# Mutating a nanobody against the Mop domain of ModC

The target was the Mop domain of the molybdenum import ATP-binding protein ModC from Mesorhizobium japonicum: GLSALNILPGTIVAISPGEGPAVEVGIDCNGATVLARITEQSRQALELRLGGNVFAVVKTVSFDRAN

The starting binder was this nanobody: QVQLVETGGGLVQPGGSLRLSCTASGFAVGDNFMNWVRQAPGKGLEWLSGIMGGSGTTYYADSVKGRFTISRDNAKNTLYLQMNSLQPDDTAVYFCAKAKYAVDEGGIWILAADYWGQGTQVTVSS

Modelled complex:
Amino acid sequence: GLSALNILPGTIVAISPGEGPAVEVGIDCNGATVLARITEQSRQALELRLGGNVFAVVKTVSFDRAN
Amino acid sequence: QVQLVETGGGLVQPGGSLRLSCTASGFAVGDNFMNWVRQAPGKGLEWLSGIMGGSGTTYYADSVKGRFTISRDNAKNTLYLQMNSLQPDDTAVYFCAKAKYAVDEGGIWILAADYWGQGTQVTVSS
Repeated sequence: GLSALNILPGTIVAISPGEGPAVEVGIDCNGATVLARITEQSRQALELRLGGNVFAVVKTVSFDRAN
Repeated sequence: QVQLVETGGGLVQPGGSLRLSCTASGFAVGDNFMNWVRQAPGKGLEWLSGIMGGSGTTYYADSVKGRFTISRDNAKNTLYLQMNSLQPDDTAVYFCAKAKYAVDEGGIWILAADYWGQGTQVTVSS
């Protein structure tokens, strides 16, 4: 996998329904697309929308440094 | 009315130090995930550090770990960033931000800034 400390700025370029409560969010990070599958509840709570600016964080970087 | 106001930027020599402040209104910094983000000239946004509401657990990007320290004063509703050992490539506009996050099944986290300030300029130059 990727480094636990990678934080990628990005823009939401796709929001698609998945199975059940799931929503697939496509994030363009400097030309690379990151796909994340979250609940519709989470999408609404974070107010994610097309064109919105976010950070995609791979693994545990948002909670702690690798230690 | 949610508002975030950053102060404390300025001109500093390489190796110098600055402390940034971010005063919040409309919500309690101690109850929210608060972050520092910067934007260098001609570059995109770079997340630097965050502090969790409640616990106060802190997180740092590798680029600033050991040099920058995030903290808060809940009584003053203020977030701080102590920046030491500054170098020219730390030159940027620095923003504080209130953020939310979600985690996908594969371990990817999405951080979405709800609110941020207008920023404060930090320039590191001899």

The target site combined strands rich in nonpolar residues, including Ile7, Val34, Ile38, Phe55 and Val57, with a helix bearing Ala45 and Leu46. Numbering runs sequentially along each chain and follows no antibody scheme.

All structures and binding outcomes here were predicted by computer, and none was measured. Each candidate was made from, and compared with, the best design so far, called the template.

## The CDR loops

Y59M, in CDR2, was predicted to make no difference. Neither the starting nanobody nor this candidate could be placed reliably on the target, leaving no contacts to interpret.

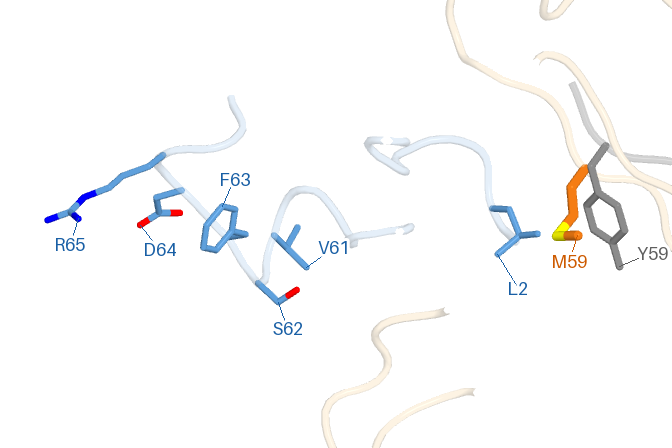
Y59M, with the old side chain gray, the new one orange, and target residues including Leu2 and Phe63 blue. Each close-up shows one of several predicted models, with close polar atoms joined by dashes; the text follows the consensus of the predictions, so the two can differ.

Y101M, in CDR3, was expected neither to help nor to hurt. The binding mode remained undefined, and the starting design stayed the template.

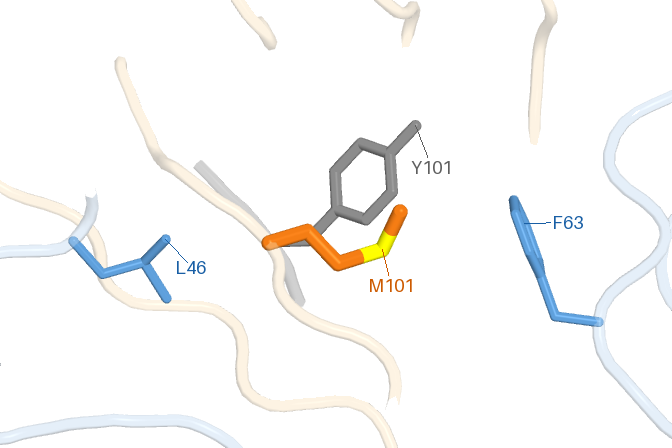
Y101M with target Leu46 and Phe63.

A99M+G107D, both in CDR3, was computed to be highly favorable and became the template. The nanobody now had a defined position, with Met99 against target Phe55 and Asp107 grazing target Val57. Methionine plausibly reached an aromatic surface that alanine could not, although this candidate did not separate the two mutations.

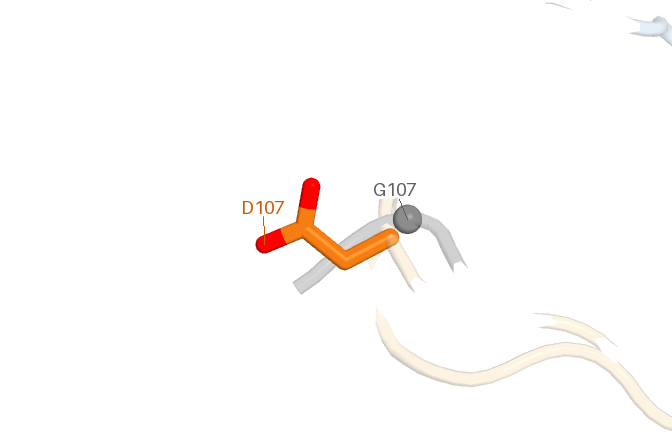
G107D, with no target residue near enough to be drawn.

F33Y+M99F was predicted to be very harmful. Phe33, in CDR1, had made no lasting target contact, whereas Met99 had rested on target Phe55. No reliable placement survived. A rigid ring may have fitted poorly at position 99, but the new hydroxyl at 33 could also have contributed.

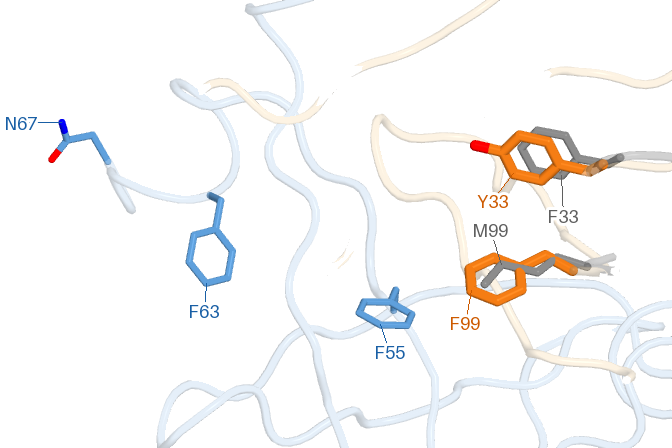
F33Y+M99F with target Phe55, Phe63 and Asn67.

F33I+M52F was expected to hurt badly, and it too left the binding mode undefined. Neither Phe33 nor CDR2's Met52 had touched the target consistently, so their contacts did not explain the loss.

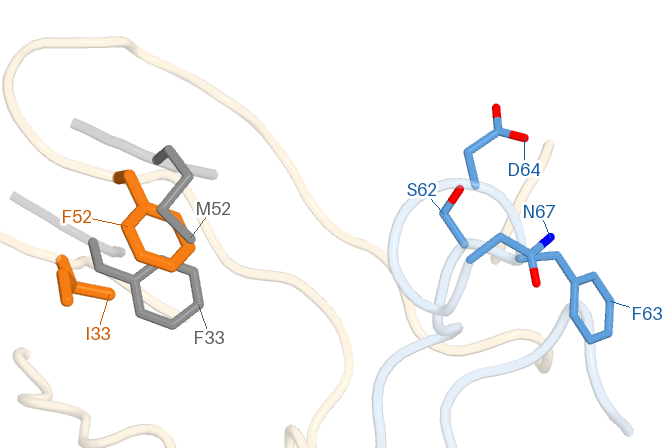
F33I+M52F with target Ser62, Phe63, Asp64 and Asn67.

## CDR3 along the target's strands

M52S+I108V+A112V was computed to be unfavorable. Position 52 still lacked a steady contact, and Val112 met target Leu46 as alanine had. Ile108 had lain against target Val34, Ala36 and Val58, but the shorter valine missed Val58. Despite new contacts with target Lys59, the binder also lost packing elsewhere, including Leu45 against target Phe55. Thinner nonpolar coverage may have been the cost.

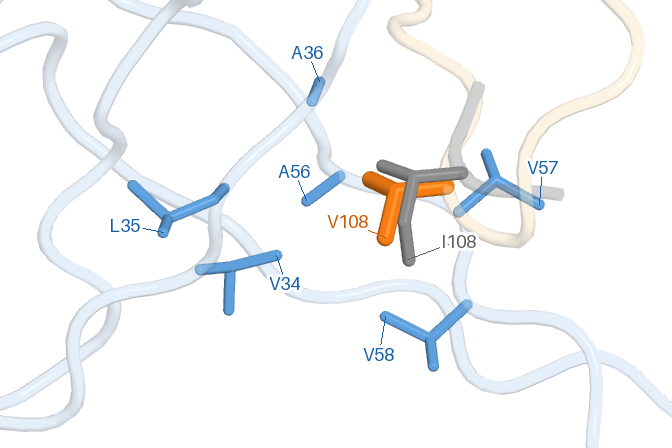
I108V with target residues including Val34, Ala36 and Val58.

T58I+E105D+L111M was predicted to be slightly helpful and was carried forward. Positions 58 and 105 made no steady target contact before or after. Met111 kept leucine's backbone hydrogen bond with target Phe55 and its packing against target Phe55 and Val57, while also reaching target Ile7. That extra reach offered a possible explanation for the small gain.

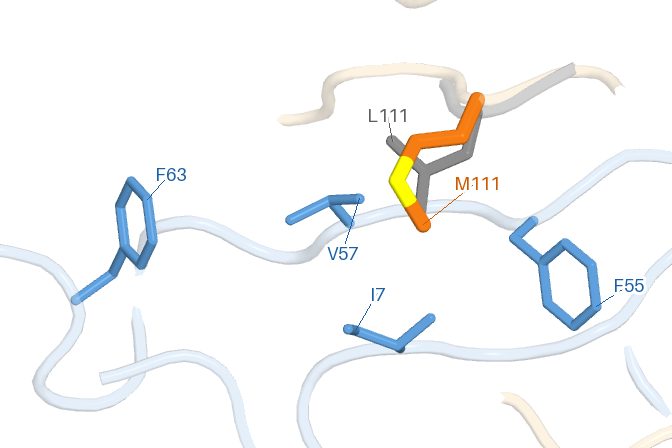
L111M with target Ile7, Phe55, Val57 and Phe63.

W109M was expected to help, and this candidate became the template. Methionine retained the backbone hydrogen bond with target Val57 but gave up tryptophan's packing against target Val57 and Phe63. Elsewhere, binder Trp116 gained contact with target Phe55, while binder Ile108 and Ile110 lost some packing. These exchanges did not clearly explain the improvement, but the backbone pairing evidently needed no aromatic ring.

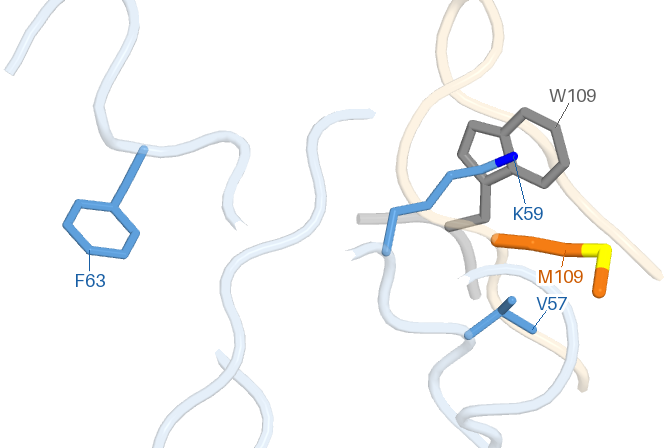
W109M with target Val57, Lys59 and Phe63.

The double reversion M109W+M111L was computed to be unfavorable. Both backbone hydrogen bonds persisted, and Trp109 lay against target Val57 and Lys59. Leu111 touched target Val57 in place of Ile7, and binder Trp116 left target Phe55. The result agreed with the earlier gains, without showing which reversion mattered more.

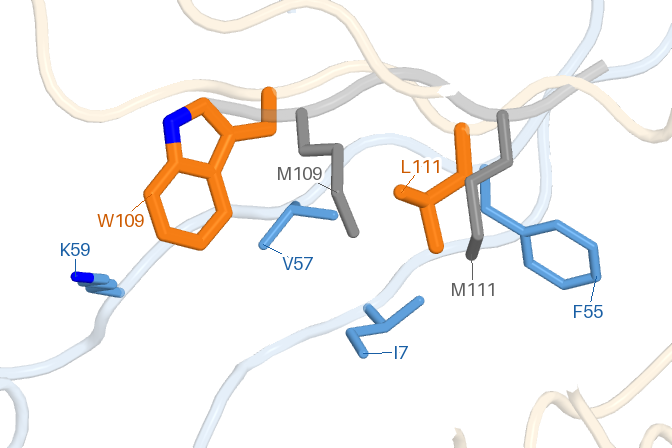
M109W+M111L with target Ile7, Phe55, Val57 and Lys59.

## The middle of CDR3

For V103G+I108W+M109W, the predicted effect was about neutral, and the template was kept. Val103 and Ile108 had only brushed the target. In a shifted pose, the Gly103 backbone hydrogen-bonded to target Lys59, Trp108 spread over a patch including target Leu8, Val34 and Val58, and Trp109 added packing and a hydrogen bond to the backbone of target Val61. Binder Met111 and Trp116 lost target Ile7 and Phe55, respectively, perhaps offsetting what the large rings added.

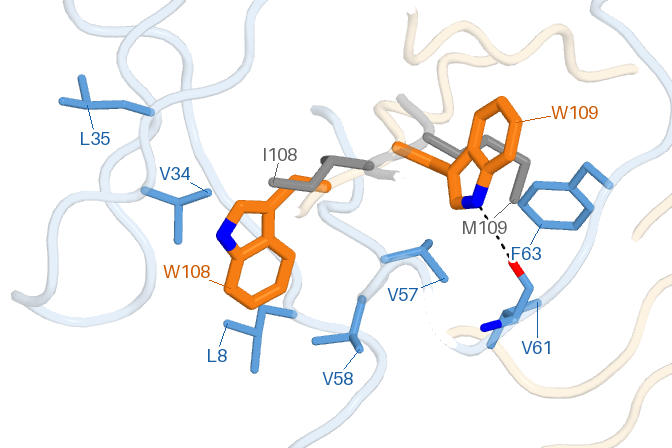
I108W+M109W with target residues including Leu8, Val34, Val57 and Phe63.

D107W+M111L was predicted to be strongly harmful. Asp107 had just grazed target Lys59, whereas tryptophan leaned on target Thr60 and Val61. Leu111 kept the contacts of Met111. Suspicion therefore fell more on replacing a small, charged loop residue with a bulky aromatic one, although that mutation was not tested alone.

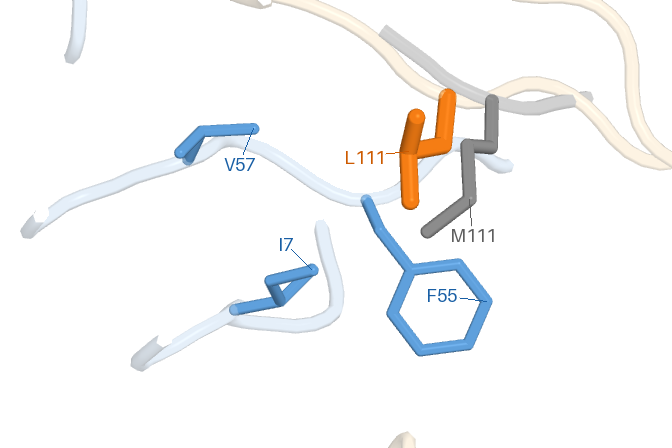
M111L with target Ile7, Phe55 and Val57.

G106S was predicted to be harmless but no improvement, and was not kept. Where glycine had no steady contact, serine formed hydrogen bonds with target Arg37 and Lys59. CDR2 also gained contacts, but binder Met111 lost target Ile7 and binder Trp116 lost target Phe55, an apparently even trade.

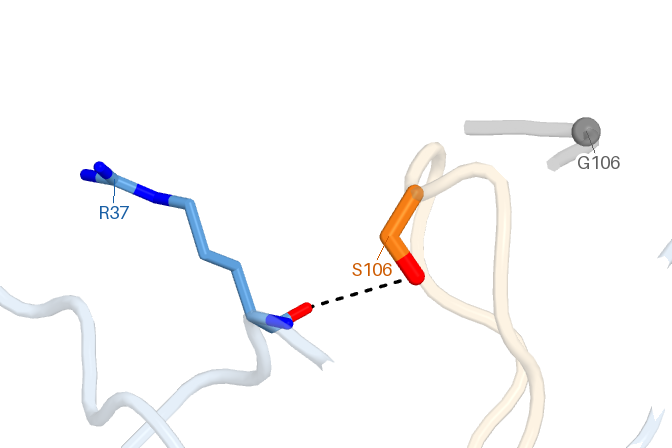
G106S with target Arg37, the old binder overlaid on the new pose.

## Across the length of CDR3

M99Y+K100M+Y101M was expected to hurt severely, and no dependable pose remained. In the template, Met99 had covered target Phe55, Lys100 had hydrogen-bonded to the backbone of target Ala45 while lying against target Leu46, and Tyr101 had skimmed that leucine. Methionine lacks lysine's hydrogen-bonding amine, and an aromatic residue at 99 again accompanied a lost pose. Either could have contributed.

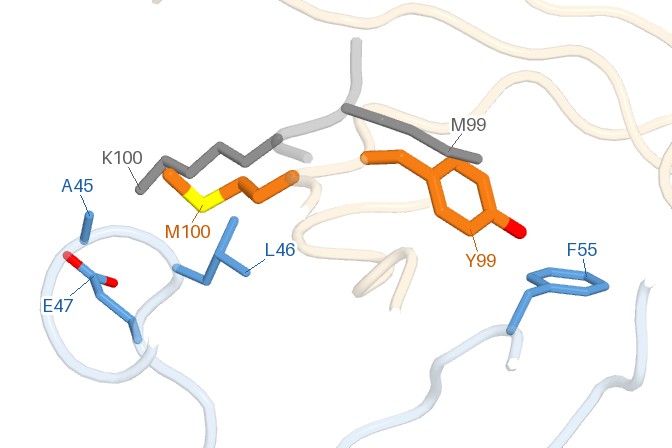
M99Y+K100M with target Ala45, Leu46, Glu47 and Phe55.

A102Y+M111I was computed to be very unfavorable, again with no reliable placement. Ala102 had nestled against target Ile38 and Leu46, where tyrosine may not have fitted. Isoleucine, branched close to the backbone, might also have disturbed the pairing of position 111 with target Phe55.

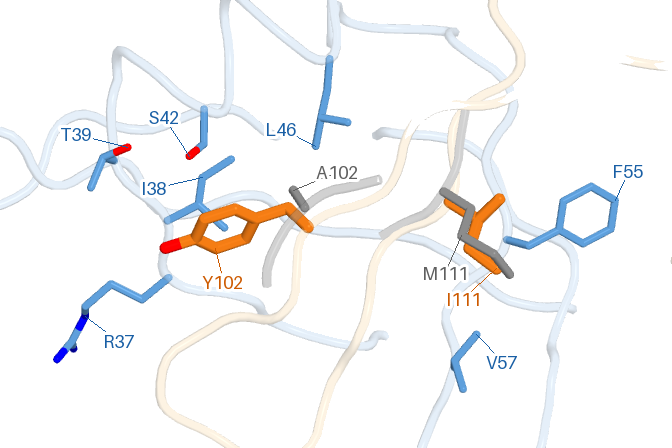
A102Y+M111I with target residues including Ile38, Leu46 and Phe55.

G106S+D107G was predicted to be harmful. Ser106 made no steady contact this time, and Gly107 brushed target Val57 instead of Lys59. Binder Ile110 lost target Val25 and Ile38, and binder Met111 lost target Ile7. Because G106S alone had been neutral, D107G was the likelier cause. Aspartate may have restrained the loop or complemented the nearby lysine's charge.

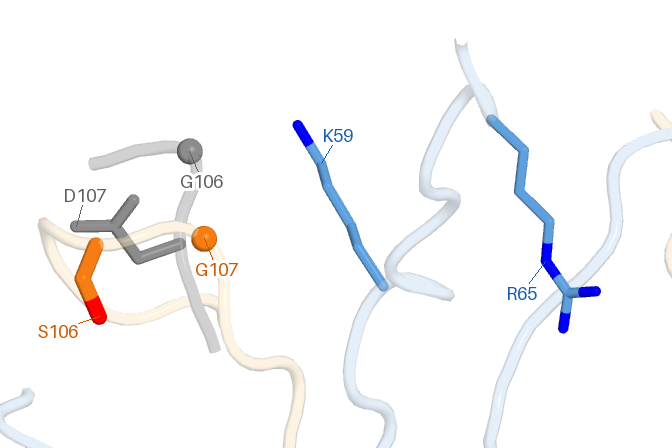
G106S+D107G with target Lys59 and Arg65.

M109W+M111P was expected to hurt greatly, leaving the nanobody without a defined position. Met109 and Met111 had paired through their backbones with target Val57 and Phe55. Proline has no backbone NH and fits strands poorly, making it the probable cause, since other candidates had paired normally with Trp109.

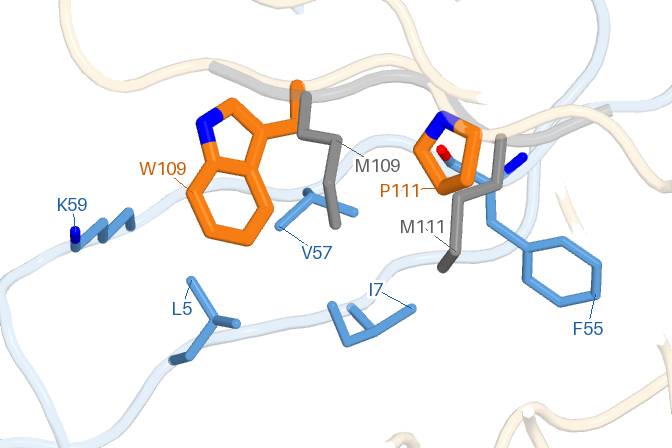
M109W+M111P with target residues including Ile7, Phe55 and Val57.

Y101M+M109W was computed to be slightly favorable and became the template. Met101 only skimmed target Leu46, as tyrosine had. Trp109 kept the backbone bond with target Val57 and added packing on target Val57 and Lys59, while binder Ile108 regained target Val34 and Val58. Yet only Y101M distinguished this candidate from the template that W109M had beaten. That pointed to a benefit from Met101 in this background, which its own contact did not explain.

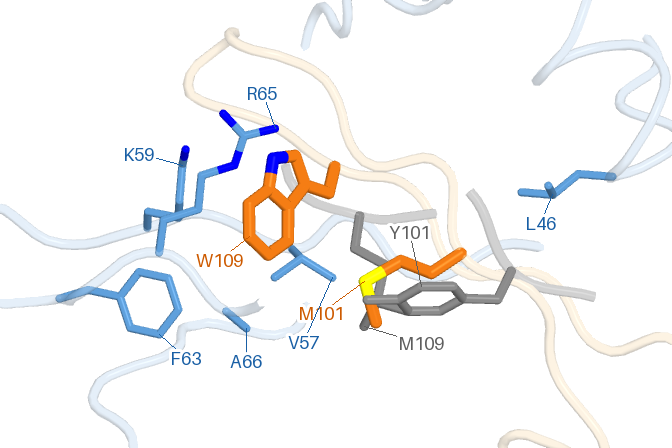
Y101M+M109W with target residues including Leu46, Val57 and Lys59.

## The whole interface

The best design carried T58I+A99M+Y101M+E105D+G107D+L111M: QVQLVETGGGLVQPGGSLRLSCTASGFAVGDNFMNWVRQAPGKGLEWLSGIMGGSGTIYYADSVKGRFTISRDNAKNTLYLQMNSLQPDDTAVYFCAKMKMAVDDGDIWIMAADYWGQGTQVTVSS

Together these mutations were predicted to be far more favorable than the start, although the modelled interface was only moderately certain.

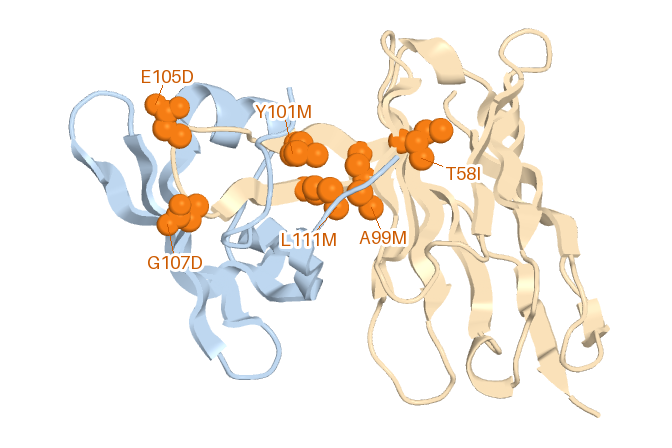
The final complex, with the target pale blue, the binder pale orange, and side chains that differ from the start as orange spheres.

The predictions favored a CDR3 that paired with the target's strand, the backbones of binder residues 107, 109 and 111 bonding to target Lys59, Val57 and Phe55. Nonpolar side chains surrounded this pairing. Binder Ile108 covered target Val34, Ala36 and Val58, and binder Ile110 sat among target Val25, Ile27, Ile38, Leu48 and Val54. Flexible methionines at 99 and 111 joined framework Val37, Leu45 and Trp47 around target Phe55.

The favored designs also kept Lys100 and a small Ala102 against the target's helix, and aspartate at 107, while position 109 accepted methionine or tryptophan depending on its neighbors. The predictions argued against aromatics at 99 or 102, glycine or tryptophan at 107, a shorter side chain at 108, proline or isoleucine at 111, and replacing Phe33 or Met52, though these warnings came from combined mutations.